# Mutating a minibinder against UPF0102 protein TDSAC_0873

The target is UPF0102 protein TDSAC_0873 from Thermodesulfobium.

Target sequence: MSNRDKGNIYESIACNYLIGNGYIVCDRNLSAGVGEIDILAKKDNILVLVEVKGKSSEKFGHPLEFITKNKLLRIKKAYNLLLSQGILPEHEIVRVDLIYFKANSEYVHIIGDDWIL

Starting binder sequence: MSREERRRRRRFRRALRRYYRRLRREGKSEEEIFRILARYYLENLGPPEVEFPGGPSPSAREEYLAAAIIYNILKFLYLDR

Folding the sequences together gives this model.
Amino acid sequence: MSNRDKGNIYESIACNYLIGNGYIVCDRNLSAGVGEIDILAKKDNILVLVEVKGKSSEKFGHPLEFITKNKLLRIKKAYNLLLSQGILPEHEIVRVDLIYFKANSEYVHIIGDDWIL
Amino acid sequence: MSREERRRRRRFRRALRRYYRRLRREGKSEEEIFRILARYYLENLGPPEVEFPGGPSPSAREEYLAAAIIYNILKFLYLDR
């Protein structure tokens, strides 16, 4: 099974999890300029930008950190562009969450704070 | 979250960014820096907010919590205003 196939499966599991926990999944694989958002979700007045990531290494302080940094910056760029275009759902708070997979049935939802904006 | 707690968390985020920059200037490795910052995070904010929908094994729980701390630190360093 390719990494792209695993990523597609993880994203589908993440969407089902979010829906089952009271989120509305507004869009998936949303591209805006040079940025992208894996899952755009909403719960109450909170817009949630969700990153989906599968485990590939134990090294969070090394190359994985750089990859995550670039992804976070792309999420921010996509959000800012979409916000300026007025096409995002109404929200009072924006949050960045991570759903991190070791396997299809083993994952964690890391719930963000409201401090990115 | 209360107004006081928001101010406290904002002050912490600024302090953490300053700490990161200082550790970088001291020439510490990224691995050592994030170990230090993770301890600093726990001392000031406690464990991160996480959900375990799949119910990870007890042996994996610590790994997920460590990942959550590192991810939150990365957000503080690169997304925070």
């Amino acid at each position: 099974m390719s990494n792209r196939d695993k990523g597609n499966i993880y994203e589908s599991i993440a969407c089902n999890y979010l829906i089952g926990n009271g989120y509305i999944v507004c869009d998936r694989n949303l591209s805006a300029g040079v940025g992208e958002i894996d899952i755009l979700a909403k719960k109450d007045n909170i817009l949630v930008l969700v990153e989906v990531k599968g485990k590939s290494s134990e090294k969070f302080g090394h190359p994985l950190e750089f990859i995550t940094k670039n992804k976070l910056l792309r999420i921010k760029k996509a959000y800012n562009l979409l916000l300026s275009q007025g096409i995002l759902p109404e929200h009072e708070i924006v949050r960045v969450d991570l759903i991190y997979f070791k396997a299809n049935s083993e994952y964690v939802h890391i719930i963000g704070d409201d401090w990115i904006l | 979250m209360s107004r006081e707690e928001r101010r406290r968390r904002r002050r912490f985020r600024r302090a953490l960014r300053r700490y990161y920059r200082r550790l970088r200037r001291e020439g510490k490795s990224e691995e050592e820096i994030f170990r230090i910052l993770a301890r600093y995070y726990l001392e000031n904010l406690g464990p991160p907010e996480v959900e375990f929908p799949g119910g990870p094994s007890p042996s994996a729980r610590e790994e997920y919590l460590a990942a959550a701390i590192i991810y939150n630190i990365l957000k503080f360093l690169y997304l925070d205003r």

All structures here are computed models, and the binding outcomes drawn from them are predictions, not measurements.

## Round 1: glutamate 30 to arginine and arginine 81 to tyrosine

Would one anticipate these two binder mutations to weaken binding relative to the parent sequence, here the starting design?

Prediction: No, comparable binding is anticipated.

In the binder's second helix, Arg30 turns a like-charge encounter with target Glu65 into a salt bridge. At the tail, Arg81 only grazes target Ile116, whereas Tyr81 rests against target Lys76 and Ile116 and hydrogen bonds to Asn80. These contacts look favorable, yet the pair brings no clear benefit, and neither mutation is kept.

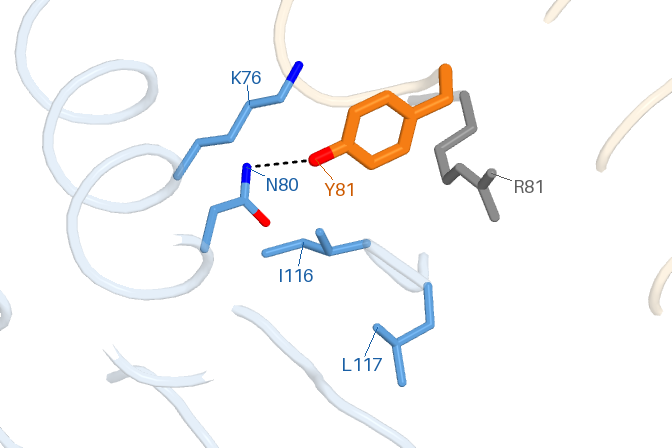
Arginine 81 to tyrosine, with the old side chain in gray, the new one in orange, and target Lys76, Asn80, Ile116 and Leu117 in blue. Here and below, any dashes link polar atoms that lie close in one sampled model; the description keeps to bonds found in a majority of the models.

## Round 2: tyrosine 71 to tryptophan

Does tyrosine 71 to tryptophan leave binding intact?

Prediction: Yes, essentially untouched.

Tyr71, in the binder's third helix, hydrogen bonds to target Glu51 and lies against Thr68, Leu72 and Leu98. Tryptophan gives up that bond and the Thr68 contact but spreads onto target Glu51, Val96, Asp97 and Ile110. The broader packing may offset the loss. Tyrosine stays.

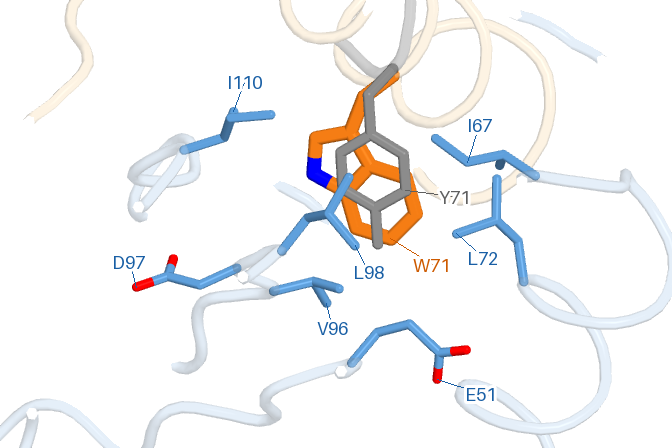
Tyrosine 71 to tryptophan, among target residues including Glu51, Leu72, Val96, Leu98 and Ile110.

## Round 3: glutamate 51 to asparagine

Does glutamate 51 to asparagine make this a better or a worse binder?

Prediction: Neither; it stays comparable.

The binder's own Glu51 sits in a loop and forms a backbone-to-backbone hydrogen bond with target His109. Asparagine preserves it and adds a hydrogen bond to target Tyr17. The backbone pairing probably matters more than the side chain, and the parent sequence stands.

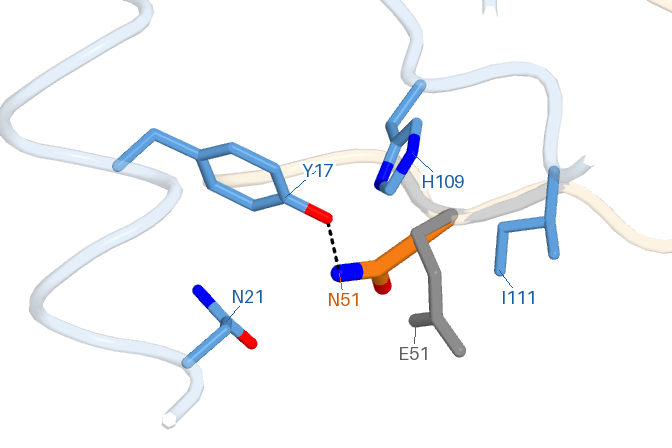
Glutamate 51 to asparagine, near target Tyr17, Asn21, His109 and Ile111.

## Round 4: alanine 60 to phenylalanine

Is alanine 60 to phenylalanine expected to enhance or reduce affinity?

Prediction: It is expected to do neither.

Ala60, in the binder's third helix, brushes target Lys102 and Glu106. Phenylalanine finds no lasting partner on the target, so its ring seems to add little. Elsewhere, binder Tyr64 trades its contacts with target Glu106 for one with target Phe60, and binder Leu79 reaches target Leu117. Alanine remains.

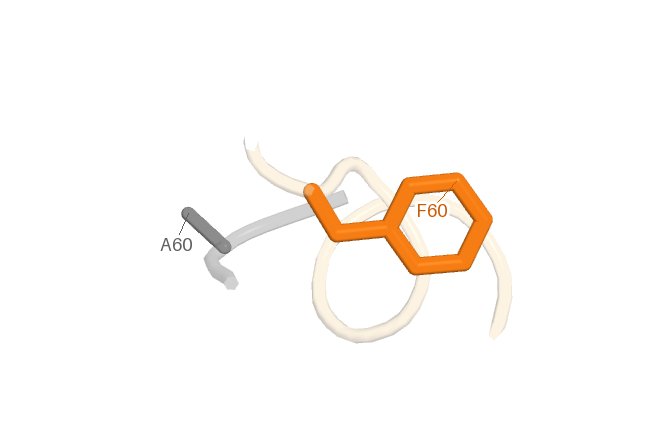
Alanine 60 to phenylalanine, with the old binder overlaid on the new pose and no target residue near enough to draw.

## Round 5: valine 50 to isoleucine

Would valine 50 to isoleucine be a gain or a loss for binding?

Prediction: Neither one.

Val50, in the binder's loop, nestles against target Val108 and Ile110. Isoleucine keeps only the Val108 contact, while binder Glu63 picks up target Phe60. Either branched hydrophobic residue appears to suit this nonpolar strand surface, and valine is retained.

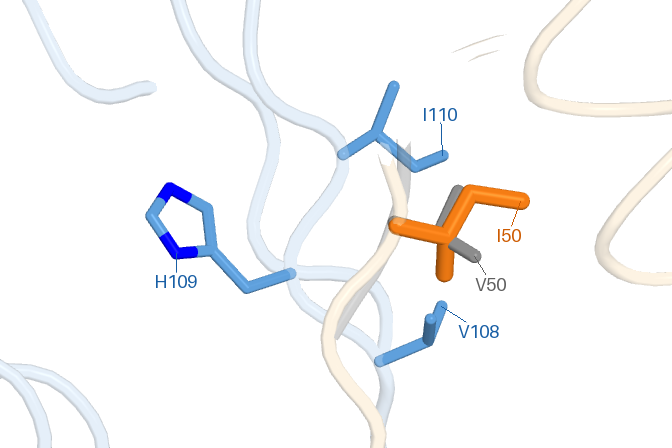
Valine 50 to isoleucine, beside target Val108, His109 and Ile110.

## Round 6: glutamate 51 to phenylalanine and lysine 75 to phenylalanine

Would one anticipate this double mutant to bind less well than the parent sequence?

Prediction: No, similar binding is anticipated.

Binder Phe51 maintains the backbone bond to target His109. In the binder's third helix, Lys75 lies along target Leu72 and Val96 and hydrogen bonds to the Val96 backbone, but Phe75 only skims target Leu72 and Asp113. Binder Tyr71 also loses its hydrogen bond and some packing. New contacts with target Phe60, Pro63 and Phe66 may compensate. Neither mutation is adopted.

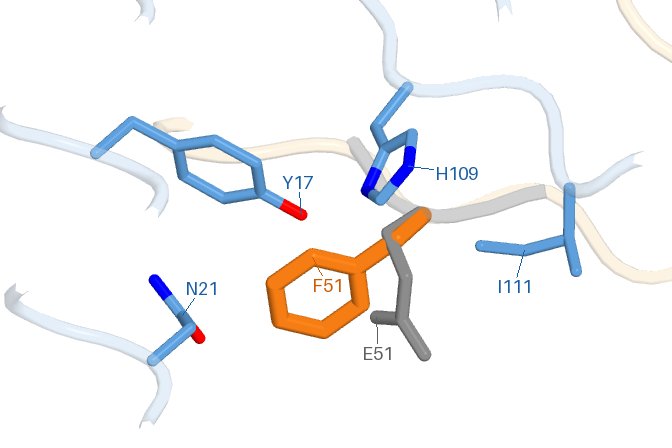
Glutamate 51 to phenylalanine, near target Tyr17, Asn21, His109 and Ile111.

## Round 7: arginine 13 to lysine

Does binding survive arginine 13 to lysine?

Prediction: Yes, practically unchanged.

Arg13, in the binder's first helix, has no persistent target contact in this model, and lysine only just reaches target Asp113 and Asp114. Binder Leu79 gains a backbone hydrogen bond to target Trp115. Conserving the positive charge beside an acidic loop plausibly changes little. Arginine stays.

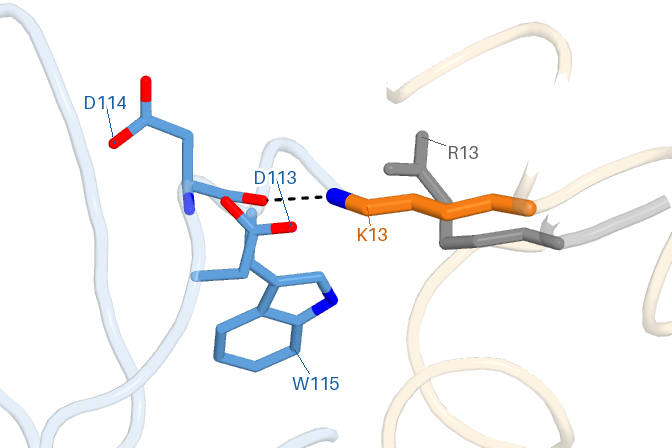
Arginine 13 to lysine, near target Asp113, Asp114 and Trp115.

## Round 8: glutamate 49 to arginine

Is the binder better or worse with glutamate 49 changed to arginine?

Prediction: A better binder.

At this binder loop position, both residues pair backbones with target Ile111 and pack against it. Arginine adds a hydrogen bond to the backbone of target Gly112. Reversing the charge may also help, since target Asp113 and Asp114 follow in the same loop. Arg49 joins the parent sequence.

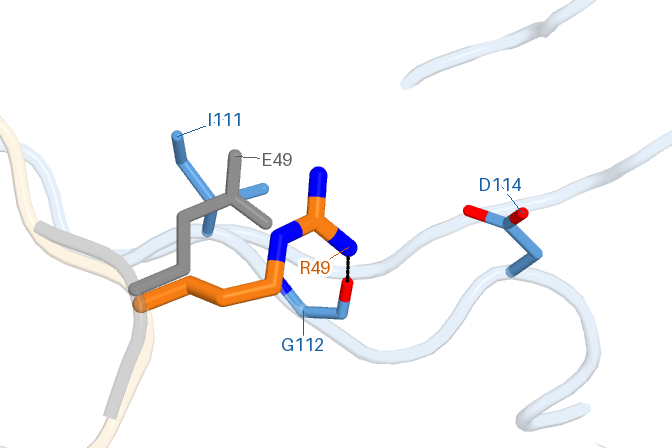
Glutamate 49 to arginine, beside target Ile111, Gly112 and Asp114.

## Round 9: arginine 9 to histidine

Should arginine 9 to histidine raise or lower affinity?

Prediction: Neither is expected.

Arg9, in the binder's first helix, forms a salt bridge with target Asp113. Histidine instead hydrogen bonds to that aspartate and leans against it, apparently an adequate substitute. Binder Arg49 loses its bond to target Gly112, and binder Glu63 its packing with target Lys102, without evident cost. The parent sequence keeps Arg9.

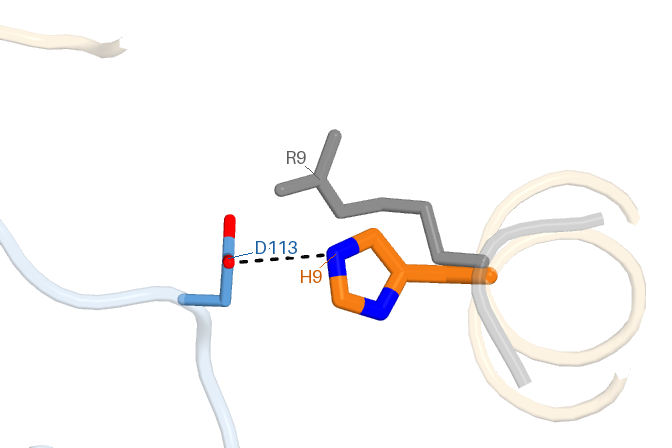
Arginine 9 to histidine, next to target Asp113.

## Round 10: proline 56 to valine and leucine 77 to isoleucine

Would these two mutations together be a gain or a loss for binding?

Prediction: A gain.

Pro56, in the binder's loop, makes glancing contact with target Glu106, while valine has no consistent partner. Position 77, in the third helix, has no steady hold on the target with either residue, and binder Glu63 stops packing against target Lys102. The contacts do not explain the improvement, and neither mutation can be credited alone. Both are carried forward.

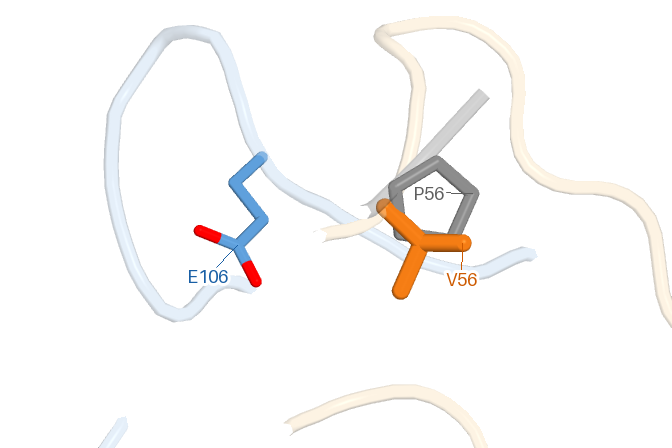
Proline 56 to valine, with target Glu106.

## Round 11: asparagine 72 to arginine

Would one anticipate weaker binding from asparagine 72 to arginine?

Prediction: Yes, much weaker binding is anticipated.

Asn72, in the binder's third helix, lightly touches target Ile110 and Ile111. Arginine hydrogen bonds to the target's Ile111 backbone, presses against Gly112 and Asp113, and forms a salt bridge with Asp113. Meanwhile, binder Leu79 loses target Val96, and binder Leu74 and Leu79 find other contacts. The long side chain may disturb how the helix sits, though the contacts alone do not account for so large a drop. Asparagine is kept.

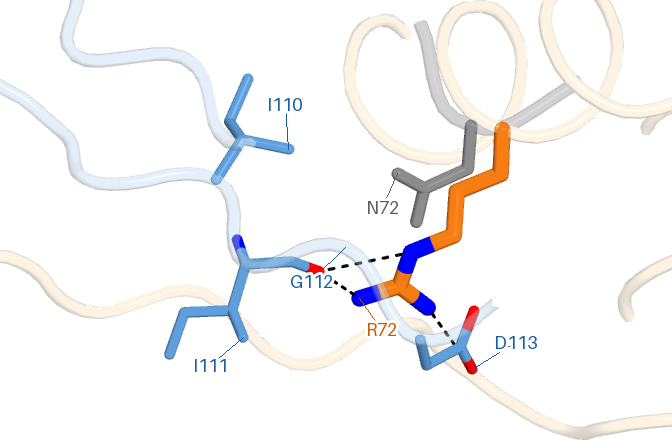
Asparagine 72 to arginine, beside target Ile110, Ile111, Gly112 and Asp113.

## Round 12: glutamate 51 to aspartate

Does glutamate 51 to aspartate preserve binding?

Prediction: Yes, at about the same level.

Like asparagine, aspartate keeps the binder loop's backbone bond to target His109 and adds a hydrogen bond to target Tyr17. Binder Asp80 also meets target Ile116. Every residue tried at position 51 retains the backbone pairing, which may explain its tolerance. Glutamate remains.

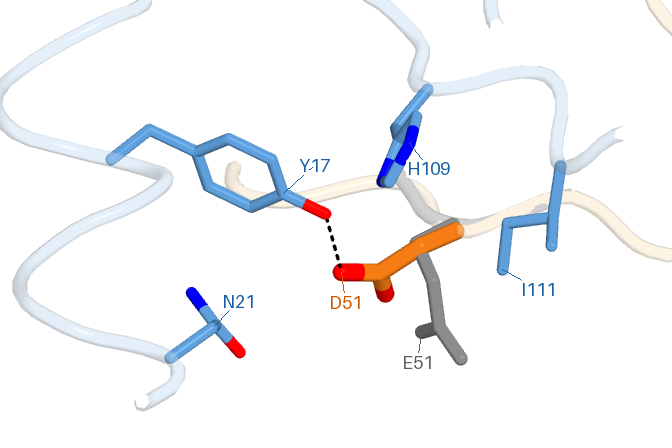
Glutamate 51 to aspartate, near target Tyr17, Asn21, His109 and Ile111.

## Round 13: tyrosine 71 to phenylalanine

Does tyrosine 71 to phenylalanine yield a better or a worse binder?

Prediction: A worse binder.

Without the hydroxyl, this third-helix residue cannot hydrogen bond to target Glu51. The ring keeps target Leu98 but leaves Thr68 and Leu72 for Ile67, Val96, Asp97 and Ile110. Tryptophan is tolerated without that bond, perhaps because its larger, partly polar ring still reaches target Glu51 and Leu72, which phenylalanine does not. Tyr71 stays.

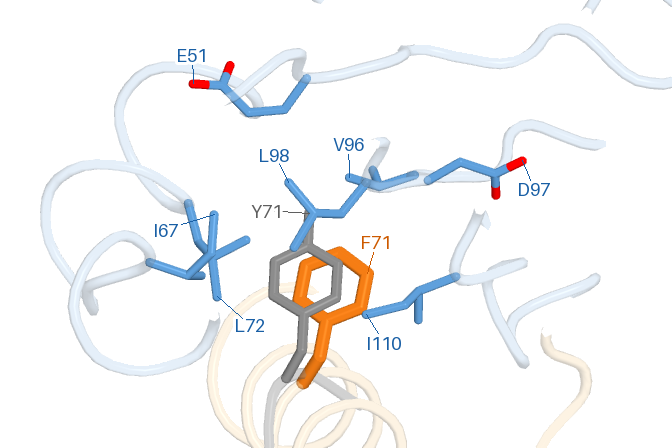
Tyrosine 71 to phenylalanine, among target residues including Glu51, Ile67, Val96, Leu98 and Ile110.

## Round 14: leucine 79 to phenylalanine

Is leucine 79 to phenylalanine expected to be affinity-enhancing or affinity-reducing?

Prediction: It is expected to reduce affinity.

Leu79, near the end of the binder's third helix, fits among target Leu72, Lys76, Val96 and Trp115. Phenylalanine exchanges the Leu72 contact for Ile75, and binder Arg49 gains a salt bridge with target Asp114. The site is largely hydrophobic, so the likely problem is the shape of the flat, bulkier ring. Leucine is retained.

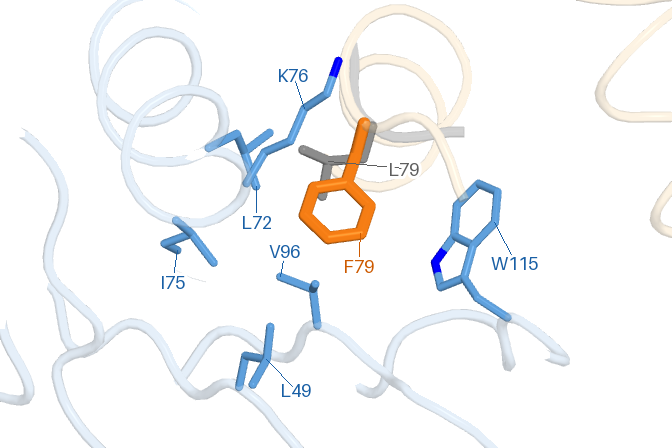
Leucine 79 to phenylalanine, among target residues including Leu72, Ile75, Lys76, Val96 and Trp115.

## Round 15: tyrosine 64 to phenylalanine

Would binding gain or lose from tyrosine 64 to phenylalanine?

Prediction: It would gain.

In the current parent sequence, Tyr64 of the third helix rests on target Tyr100, Lys102 and Val108. Phenylalanine holds all three and also contacts target Glu106 and Tyr107. Removing a hydroxyl that has no target hydrogen bond in this parent may let the ring settle more closely against the strands. Phe64 enters the parent sequence.

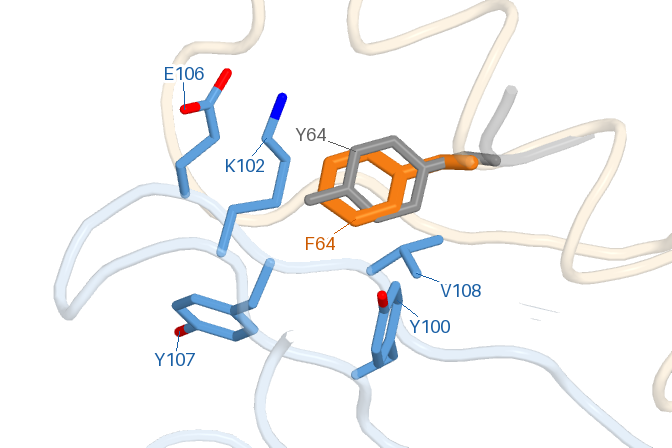
Tyrosine 64 to phenylalanine, against target Tyr100, Lys102, Glu106, Tyr107 and Val108.

## Round 16: tyrosine 71 to lysine

Would one anticipate the tyrosine 71 to lysine variant to bind less well than the parent sequence?

Prediction: Yes, weaker binding is anticipated.

Lysine could in principle pair with target Glu51, but it keeps only the contact with target Leu98. A slim, charged chain probably fills this mostly nonpolar pocket poorly. New contacts of binder Arg6 with target Ile116 and binder Asp80 with target Trp115 do not make up the difference. Tyrosine remains.

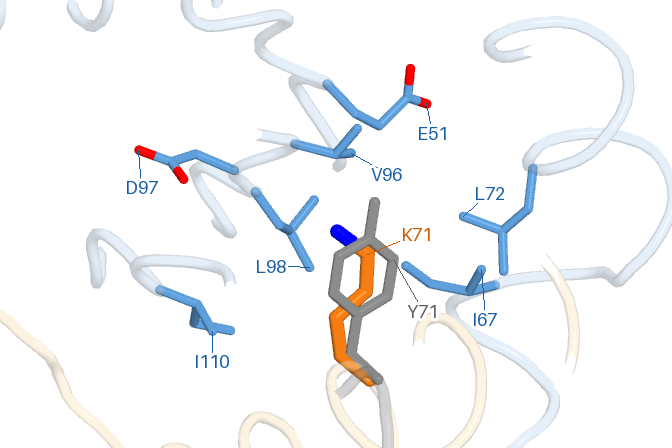
Tyrosine 71 to lysine, among target residues including Glu51, Leu72, Val96 and Leu98.

## Round 17: tyrosine 20 to phenylalanine and alanine 68 to valine

Do these two mutations leave binding intact?

Prediction: No, they impair it severely.

Position 20, in the binder's first helix, makes no regular target contact before or after. In the third helix, both Ala68 and Val68 sit against target Ile110. Binder Tyr71 now touches Ile110 too, and binder Arg13 loses the salt bridge it makes with target Asp113 in this parent. Valine may crowd a tight spot, or Phe20 may alter the binder's fold, but the two effects cannot be separated. Neither mutation is kept.

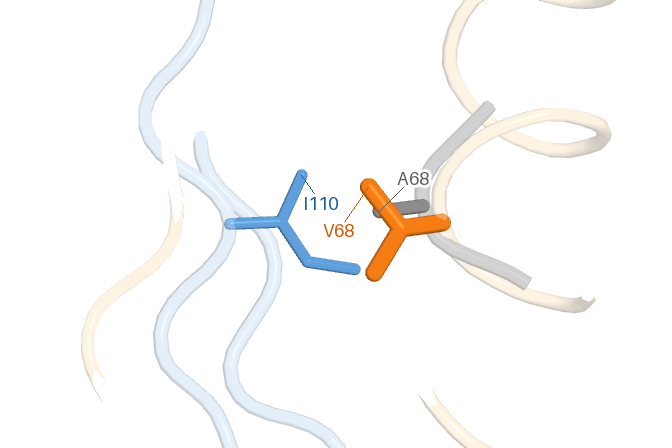
Alanine 68 to valine, against target Ile110.

## The best design

The best design comes from round 15 and carries glutamate 49 to arginine, proline 56 to valine, tyrosine 64 to phenylalanine and leucine 77 to isoleucine. It is predicted to bind far better than the starting design, with a confidently modeled interface.

Final binder sequence: MSREERRRRRRFRRALRRYYRRLRREGKSEEEIFRILARYYLENLGPPRVEFPGGVSPSAREEFLAAAIIYNILKFIYLDR

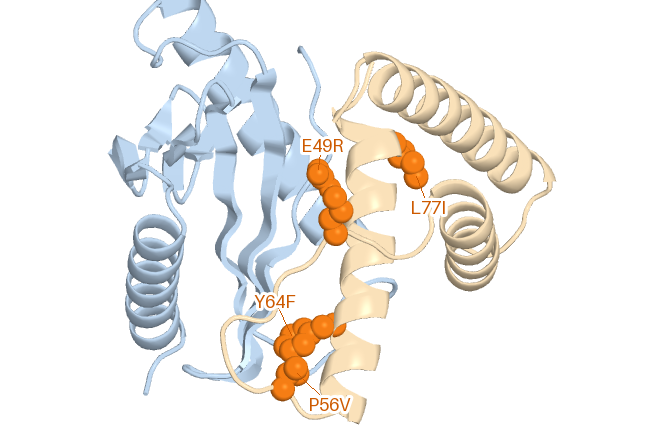
The final complex, with the target in pale blue, the binder in pale orange and the side chains that differ from the start as orange spheres.

## What does this target want from a binder?

The predictions favor a binder whose third helix covers the target's hydrophobic strand surface and neighboring helix. Binder position 64 does better with phenylalanine than tyrosine against target Tyr100 and Val108. Position 71 suits a large aromatic with a polar group, tyrosine or tryptophan, between target Glu51 and Leu98. Position 79 prefers leucine beside target Leu72, Val96 and Trp115.

The binder's loop supplies a second anchor, pairing its backbone at positions 49 and 51 with target Ile111 and His109. Arginine is favored over glutamate at 49, valine or isoleucine serves at 50, and 51 accepts varied side chains. Binder Arg9 and Arg13 meet target Asp113, though histidine at 9 or lysine at 13 is tolerated. Val56 and Ile77 are supported only as a pair.

The predictions argue against phenylalanine or lysine at binder position 71, phenylalanine at 79, arginine at 72, and Phe20 combined with Val68. They also show that an added salt bridge or hydrogen bond does not by itself improve modeled binding.